# Fitting a minibinder to a beta-trefoil lectin domain

An exposed patch of leucines and phenylalanines poses a chemical problem: a binder must cover the oily surface without stranding nearby polar groups away from water. Here the patch belongs to a ricin-type beta-trefoil lectin domain protein from the Streptomyces griseus group, and the binder has 64 residues, with an N-terminal loop and two helices. All structures and binding effects below are computed, and none is measured.

Target sequence, possibly one domain of the protein: MILRPFKTLAQRRLFKGVLACAVLTGALQGTAEAAEPAESSGPLPLTFQIRSVEYGECAYPQSGAPHTIRMDPCSATDLSERWFFNPLTSQVTNARAATLGLCMTAELSGLDKTVTMQPCDTSSSYQRWELYTLNGGTYMAVANGSGNVLTPRQEGRDWDTWQIGGPFQRLTFPLL

Starting binder: MDFLLEIEGGTLKEKIELFKEWIEIYEKAYEEMVEKGSDDEAIETVKVLLEMMNNNLEEVESRM

Here is the predicted structure of the unmutated complex.
Amino acid sequence: MILRPFKTLAQRRLFKGVLACAVLTGALQGTAEAAEPAESSGPLPLTFQIRSVEYGECAYPQSGAPHTIRMDPCSATDLSERWFFNPLTSQVTNARAATLGLCMTAELSGLDKTVTMQPCDTSSSYQRWELYTLNGGTYMAVANGSGNVLTPRQEGRDWDTWQIGGPFQRLTFPLL
Amino acid sequence: MDFLLEIEGGTLKEKIELFKEWIEIYEKAYEEMVEKGSDDEAIETVKVLLEMMNNNLEEVESRM
């Protein structure tokens, strides 16, 4: 397997100046969904969406165990679409109440590996995630040695991990 | 923008300092939510995240 994560240079970028300039850019269609200056992300700072580039939709864990991942239209107010990345453990958690204390986990078997939310375990490499950049696209790889990446599936289907190479595996992570 | 890419390059010490800043941000968010009477579920979410963040920090610092 030839996938290698790219490490960006250490960057102590402050969040401040950029936010001040880009205010309220979406209000041109008449209604001011020009929301709130929730520039510091409102009630859950430092949370982000996991958005599929190909489908333009956002990932969420289902409320019932084992909390498989699916996608639907992005909503900045939907707590189930708010993810948190822990830089000390590389684990990814979600703000949906039913998943508190759980971590995004790649399954261990087969090539079709459904992603679920499982009790957080810092010793598990199946719960460590890293970003990988290739040809201008960003992927989210599970750091278990497989080289597999989080893989969106069309609406109504469970997301999984697959080897990189599919055109719909590219993701973005808008900060909320 | 991918603020997650900005994090990956740091040393352990740099990540710890960043994490302490994140804890402070969440502590302020918690105080504001309680003061404003925000939804109980959102408050509980922040509380659980803070507990997890503090436990992770304590664990990492105990190994140094």

Replacements are always in the binder. Each candidate is compared with the working design, the best so far.

## The first helix and neighboring loop

Problem: In what direction, if any, would Lys15 to Arg move predicted binding?

Solution: Downward. Both side chains, in the first helix, only graze target Pro87 and Leu88. The pose shifts and binder Phe3 reaches target Leu46, but the contacts do not explain the decline.

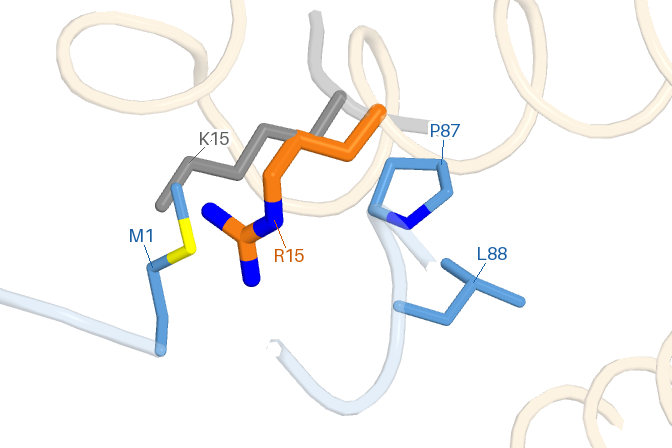
Lys15 to Arg with target Pro87 and Leu88; close-ups show old side chains gray, new ones orange and target residues blue. Only one of the repeated predictions is pictured each time, with dashes for its possible hydrogen bonds; the text goes by what most predictions agree on, which may be fewer bonds.

Problem: True or false: Asp2 to Ile, Gly9 to Phe and Ile25 to Tyr would cost predicted binding.

Solution: True, and heavily; no reliable pose emerges. Loop residues Asp2 and Gly9 offer little contact, while Ile25 in the first helix rests on target Pro45. All three replacements add bulk, but none can be singled out.

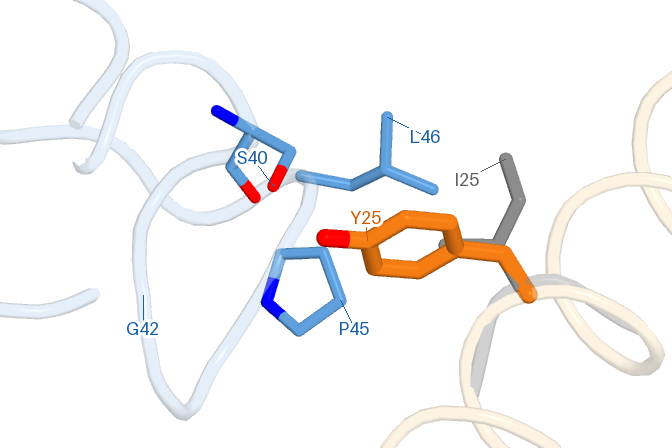
Ile25 to Tyr with target Pro45 and Leu46.

Problem: Would Phe3 to Gln, Lys15 to Ile and Tyr26 to Leu be worth keeping?

Solution: No, predicted binding falls steeply, leaving the placement uncertain. Phe3 covers target Phe48 and Leu175. Tyr26, in the first helix, hydrogen-bonds to the backbone of target Pro45 and touches Leu46 and Phe84. Removing both rings together may cost too much nonpolar contact.

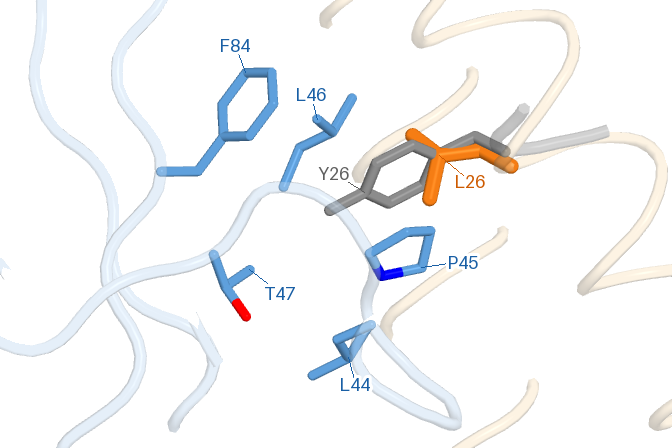
Tyr26 to Leu with target Pro45, Leu46 and Phe84.

## The loop and the helix flanks

Problem: Does Leu5 to Phe leave predicted affinity intact?

Solution: Yes, it is about the same. In a shifted pose, this loop position trades target Leu131 for Leu14, so one hydrophobic contact may compensate for another. The working design keeps Leu5.

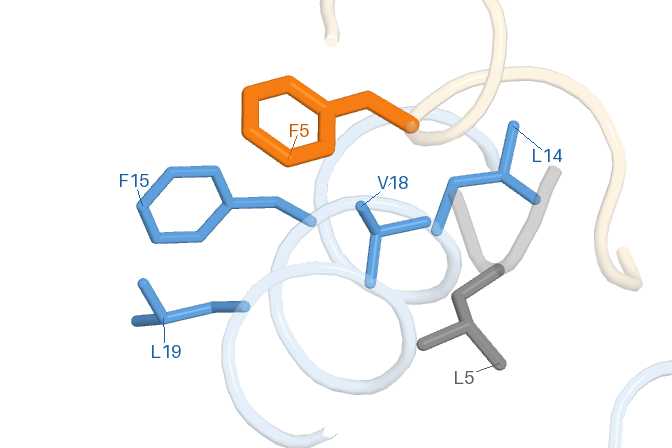
Leu5 to Phe with target Leu14, Phe15, Val18 and Leu19.

Problem: What is the expected binding outcome of Glu41 to Phe?

Solution: Probably much diminished binding, with no dependable pose. Glu41, in the second helix, lies against target Ala97. A rigid aromatic ring may suit this spot poorly compared with an acid that can face water.

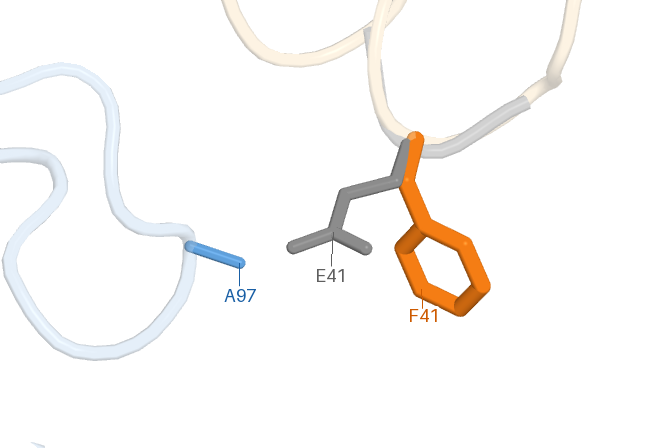
Glu41 to Phe with target Ala97.

Problem: Does the variant with Leu4 to Ser, Lys15 to Ile and Met33 to Thr improve predicted binding?

Solution: No, it is a large regression without a settled pose. Loop residue Leu4 nestles among target Phe48, Phe85, Leu131 and Phe173, while Met33 in the first helix meets target Pro43. Small, polar serine is a plausible culprit, though it is not tested alone.

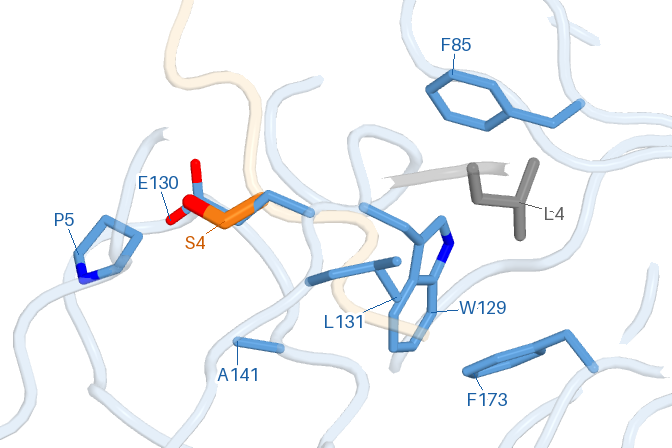
Leu4 to Ser with target Phe85, Leu131 and Phe173.

Problem: Which way, if any, would Glu6 to Tyr, Glu8 to Asp and Leu49 to Gly move predicted binding?

Solution: Sharply downward, with no trustworthy placement. In the loop, Glu6 has no steady partner and Glu8 hydrogen-bonds to the backbone of target Leu131. Leu49 only brushes target Thr93, but glycine there could destabilize the second helix. The cause remains unresolved.

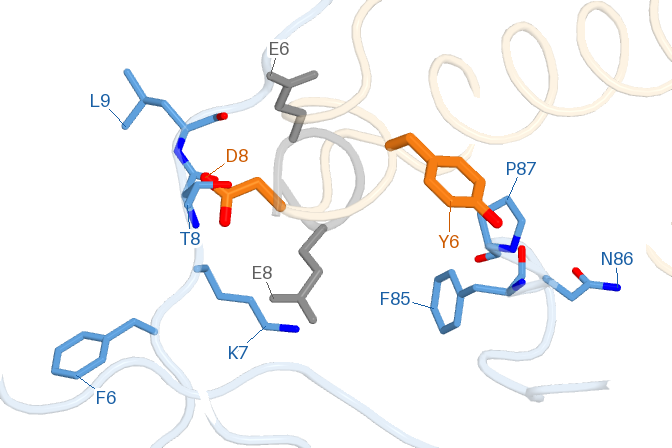
Glu8 to Asp and Glu6 to Tyr with target Phe85, Asn86 and Pro87.

Problem: True or false: Met1 to Lys, Leu5 to Met and Gly9 to Asn would cost predicted binding.

Solution: False; binding is retained, though the working design stays unchanged. Met5 preserves the hydrophobic contact with target Leu131, and loop positions 1 and 9 have little contact to lose. The pose shifts, parting binder Met52 from target Phe84.

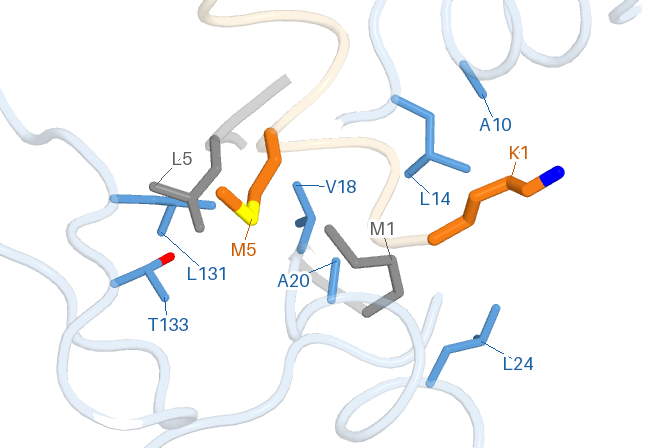
Leu5 to Met and Met1 to Lys with target Leu14, Val18 and Leu131.

Problem: If Leu4 to Thr were adopted, would it be worth keeping?

Solution: No, predicted binding declines severely and the pose becomes unreliable. This replacement isolates the position. Threonine, like serine, is shorter and more polar than leucine, suggesting that the target's cluster of Phe48, Phe85, Leu131 and Phe173 needs a substantial hydrophobic partner.

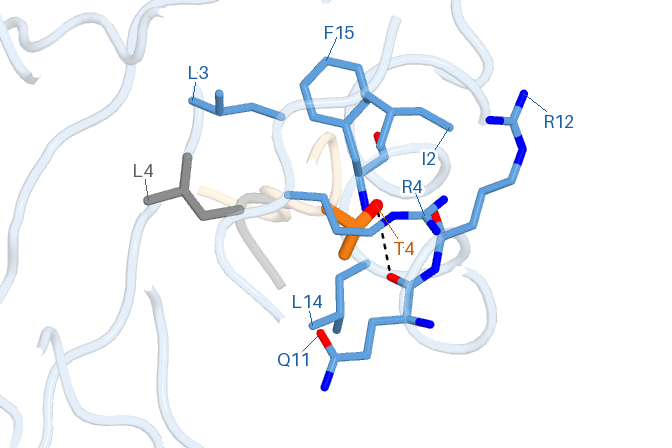
Leu4 to Thr with target Gln11, Arg12, Leu14 and Phe15.

Problem: Do Glu8 to Met, Tyr26 to Asn and Val60 to Ile leave predicted affinity intact?

Solution: No, it drops greatly, and no clear pose forms. Glu8 meets target Leu131, and Val60 in the second helix meets target Leu88. Asparagine would cover less of target Leu46 and Phe84 than Tyr26 does, which is one possible cause among three.

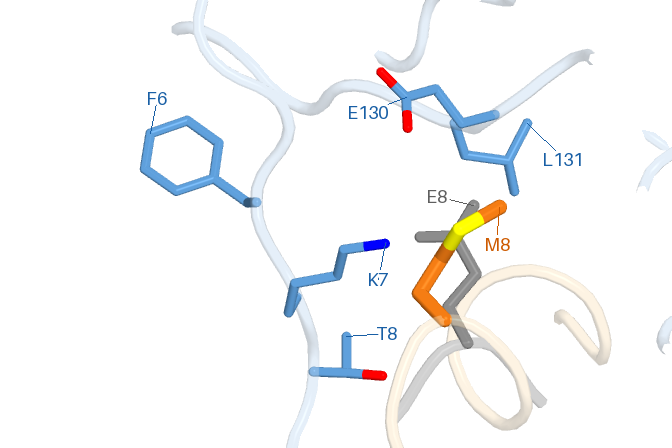
Glu8 to Met with target Glu130 and Leu131.

## The inner faces of the helices

Problem: What is the expected binding outcome of Ala42 to Leu?

Solution: Probably improved binding. Ala42, in the second helix, has no steady target contact, whereas leucine reaches target Pro43, Leu44 and Leu79. The longer side chain appears to cover unused hydrophobic surface. Leu42 joins the working design.

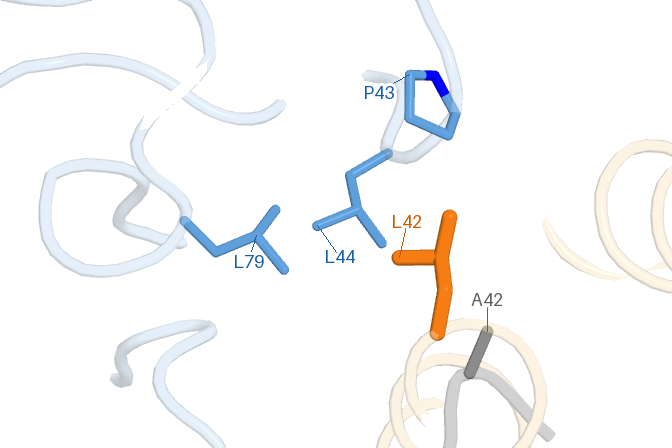
Ala42 to Leu with target Pro43, Leu44 and Leu79.

Problem: Does combining Phe19 to Leu, Ala29 to Gly and Val60 to Pro improve predicted binding?

Solution: No; it is neither better nor worse, and the candidate is set aside. Leu19, in the first helix, keeps target Pro87 and Leu88 but loses Asn86. Positions 29 and 60 release target Pro45 and Leu88. As the pose shifts, new contacts from binder Ile7, Lys15 and Leu18 may compensate.

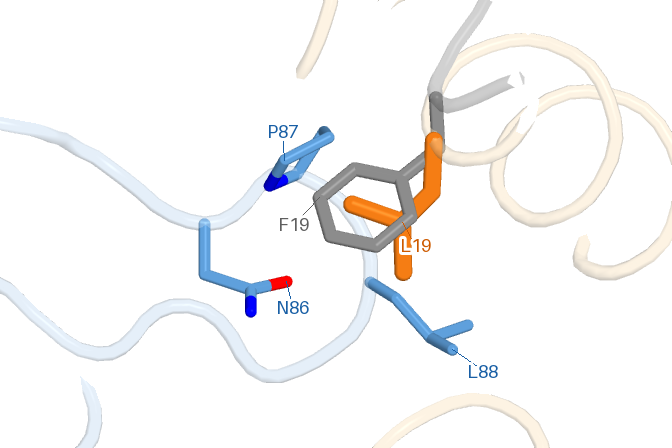
Phe19 to Leu with target Asn86, Pro87 and Leu88.

Problem: In what direction, if any, would Trp22 to Met, Tyr26 to Met and Leu42 to Val move predicted binding?

Solution: It stays put, as does the working design. Met22, in the first helix, retains target Leu46, Phe84 and Pro87. Met26 loses the hydrogen bond and target Phe84 but keeps Pro45 and Leu46, while Val42 retains only target Leu79. Neither ring seems indispensable, perhaps because flexible methionine still covers the surface in the shifted pose.

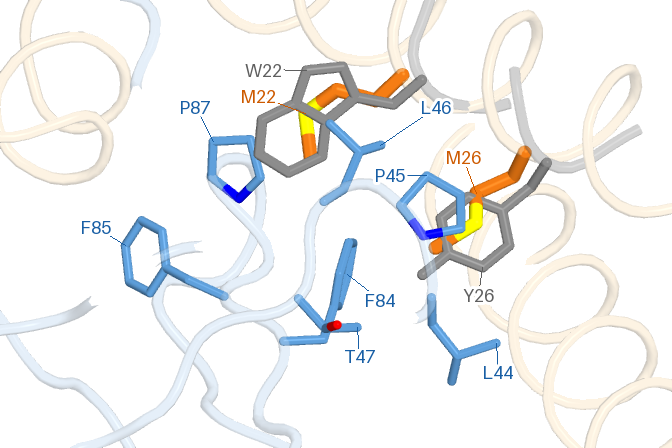
Trp22 to Met and Tyr26 to Met with target Pro45, Leu46, Phe84 and Pro87.

Problem: True or false: Thr45 to Lys, Leu49 to Met and Leu57 to Trp would cost predicted binding.

Solution: True, by a wide margin, with no credible pose. Along the second helix, Thr45 meets target Ala95 and Leu100, Leu49 now meets target Phe84, and Leu57 skims target Leu88. Long, charged lysine may crowd a nonpolar spot, though either other replacement could contribute.

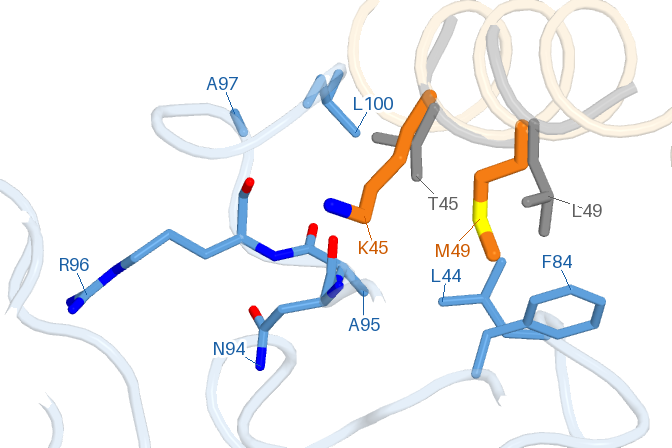
Thr45 to Lys and Leu49 to Met with target Phe84, Ala95 and Leu100.

## Around the rim of the interface

Problem: Would Phe3 to Tyr, Glu8 to Arg and Ile25 to Leu be worth keeping?

Solution: No, predicted binding declines. Tyr3 gains a hydrogen bond to the backbone of target Leu46 but loses target Phe6. Arg8 keeps the backbone bond to target Leu131 without packing against it or Glu130. Binder positions 25 and 26 both lose target Leu46 as the pose shifts. The lost packing may outweigh the new bond.

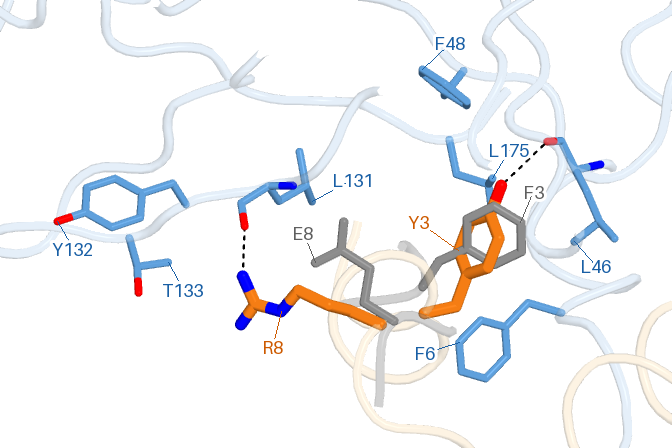
Phe3 to Tyr and Glu8 to Arg with target Phe6, Leu46, Leu131 and Leu175.

Problem: Do Lys15 to Arg, Phe19 to Thr and Glu44 to Gln leave predicted affinity intact?

Solution: Affinity actually rises greatly, and all three are carried forward. Arg15 now lies against target Pro87 and hydrogen-bonds to its backbone and to Ser90. Thr19 only grazes target Pro87 and Leu88, while Gln44 in the second helix gains target Leu100. Since Arg15 alone fares worse in the starting design, context seems to matter: the smaller residue at 19 may give it room in the shifted pose.

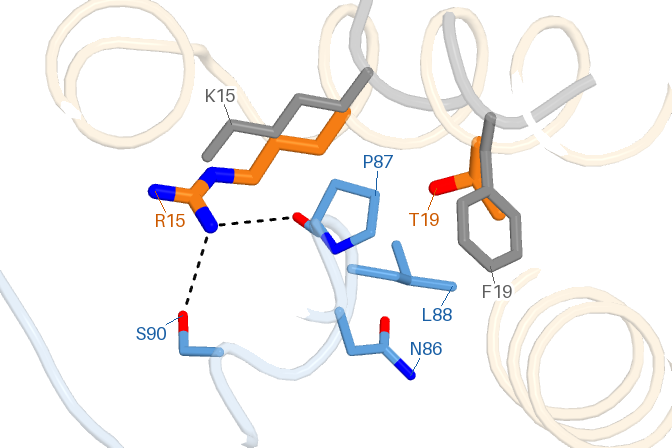
Lys15 to Arg and Phe19 to Thr with target Asn86, Pro87, Leu88 and Ser90.

Problem: What is the expected binding outcome of Asp2 to Ser, Glu41 to Asp and Thr45 to Ala?

Solution: Probably improved binding, and all three enter the working design. Ser2 makes only slight contact, and Asp41 loses target Ala97 and merely brushes Leu79. Ala45 keeps target Ala95 and exchanges Leu44 and Leu100 for Phe84. The pose shifts, and binder Tyr26 bonds to the backbone of target Leu46. Smaller side chains may let the helices settle better, but no single replacement earns the credit.

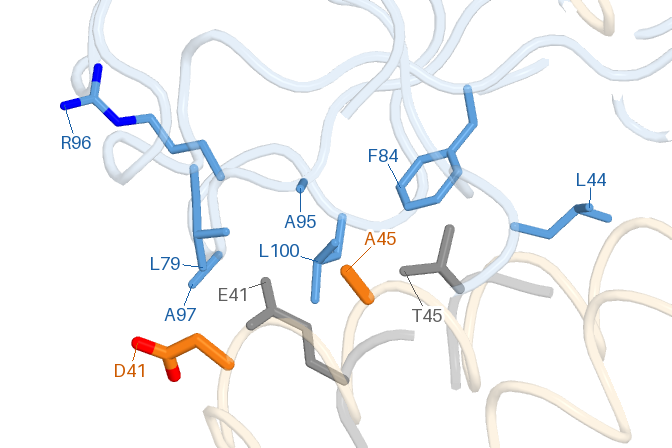
Thr45 to Ala and Glu41 to Asp with target Leu79, Phe84, Ala95 and Ala97.

Problem: Does the Glu8 to Asn variant improve predicted binding?

Solution: No; it is about level, so Glu8 stays. Glu8 now forms a salt bridge with target Arg12 but sits near the like charge of target Glu130. In a shifted pose, neutral asparagine gives up both and hydrogen-bonds to the backbone of target Leu131. These effects may cancel.

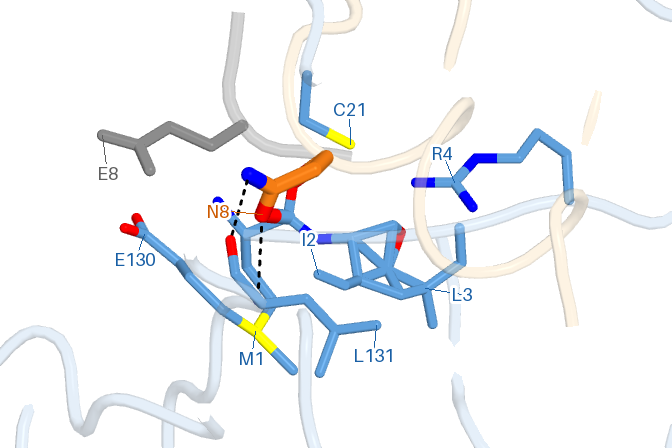
Glu8 to Asn with target Glu130 and Leu131.

## What the target wants

The best design carries Ser2, Arg15, Thr19, Asp41, Leu42, Gln44 and Ala45. It is predicted to bind far better than the start, with a confidently modelled interface.

Final binder: MSFLLEIEGGTLKERIELTKEWIEIYEKAYEEMVEKGSDDDLIQAVKVLLEMMNNNLEEVESRM

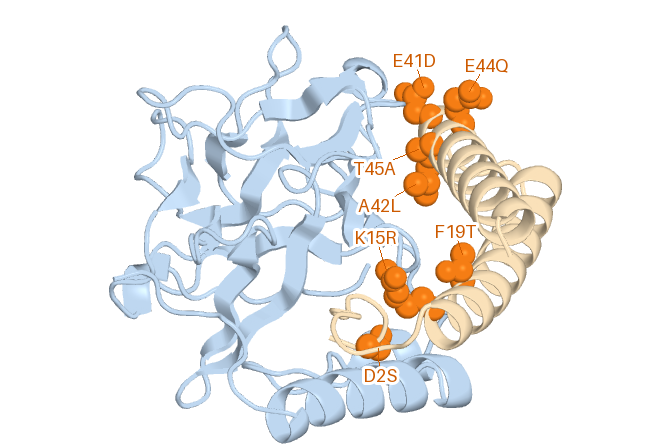
The final complex, with the target pale blue, the binder pale orange and side chains that differ from the start as orange spheres.

The predictions favor a hydrophobic loop anchor, with binder Leu4 against target Phe48, Phe85 and Phe173, and Phe3 alongside. Binder positions 22 and 26 suit large, mostly nonpolar side chains over target Leu46, Phe84 and Pro87, though methionines can serve. In the second helix, Leu42 reaches target Leu79, and small Ala45, with Val46 and Leu49, covers target Phe84.

At the rim, the predictions favor Arg15 together with Thr19, both finally hydrogen-bonded to the backbone of target Leu88, while the untested binder Asn56 bonds to target Asn86. They disfavor small polar residues at binder position 4 and phenylalanine at 41. Less certainly, since these changes come in groups, they also disfavor lysine at 45 and glycine at 49.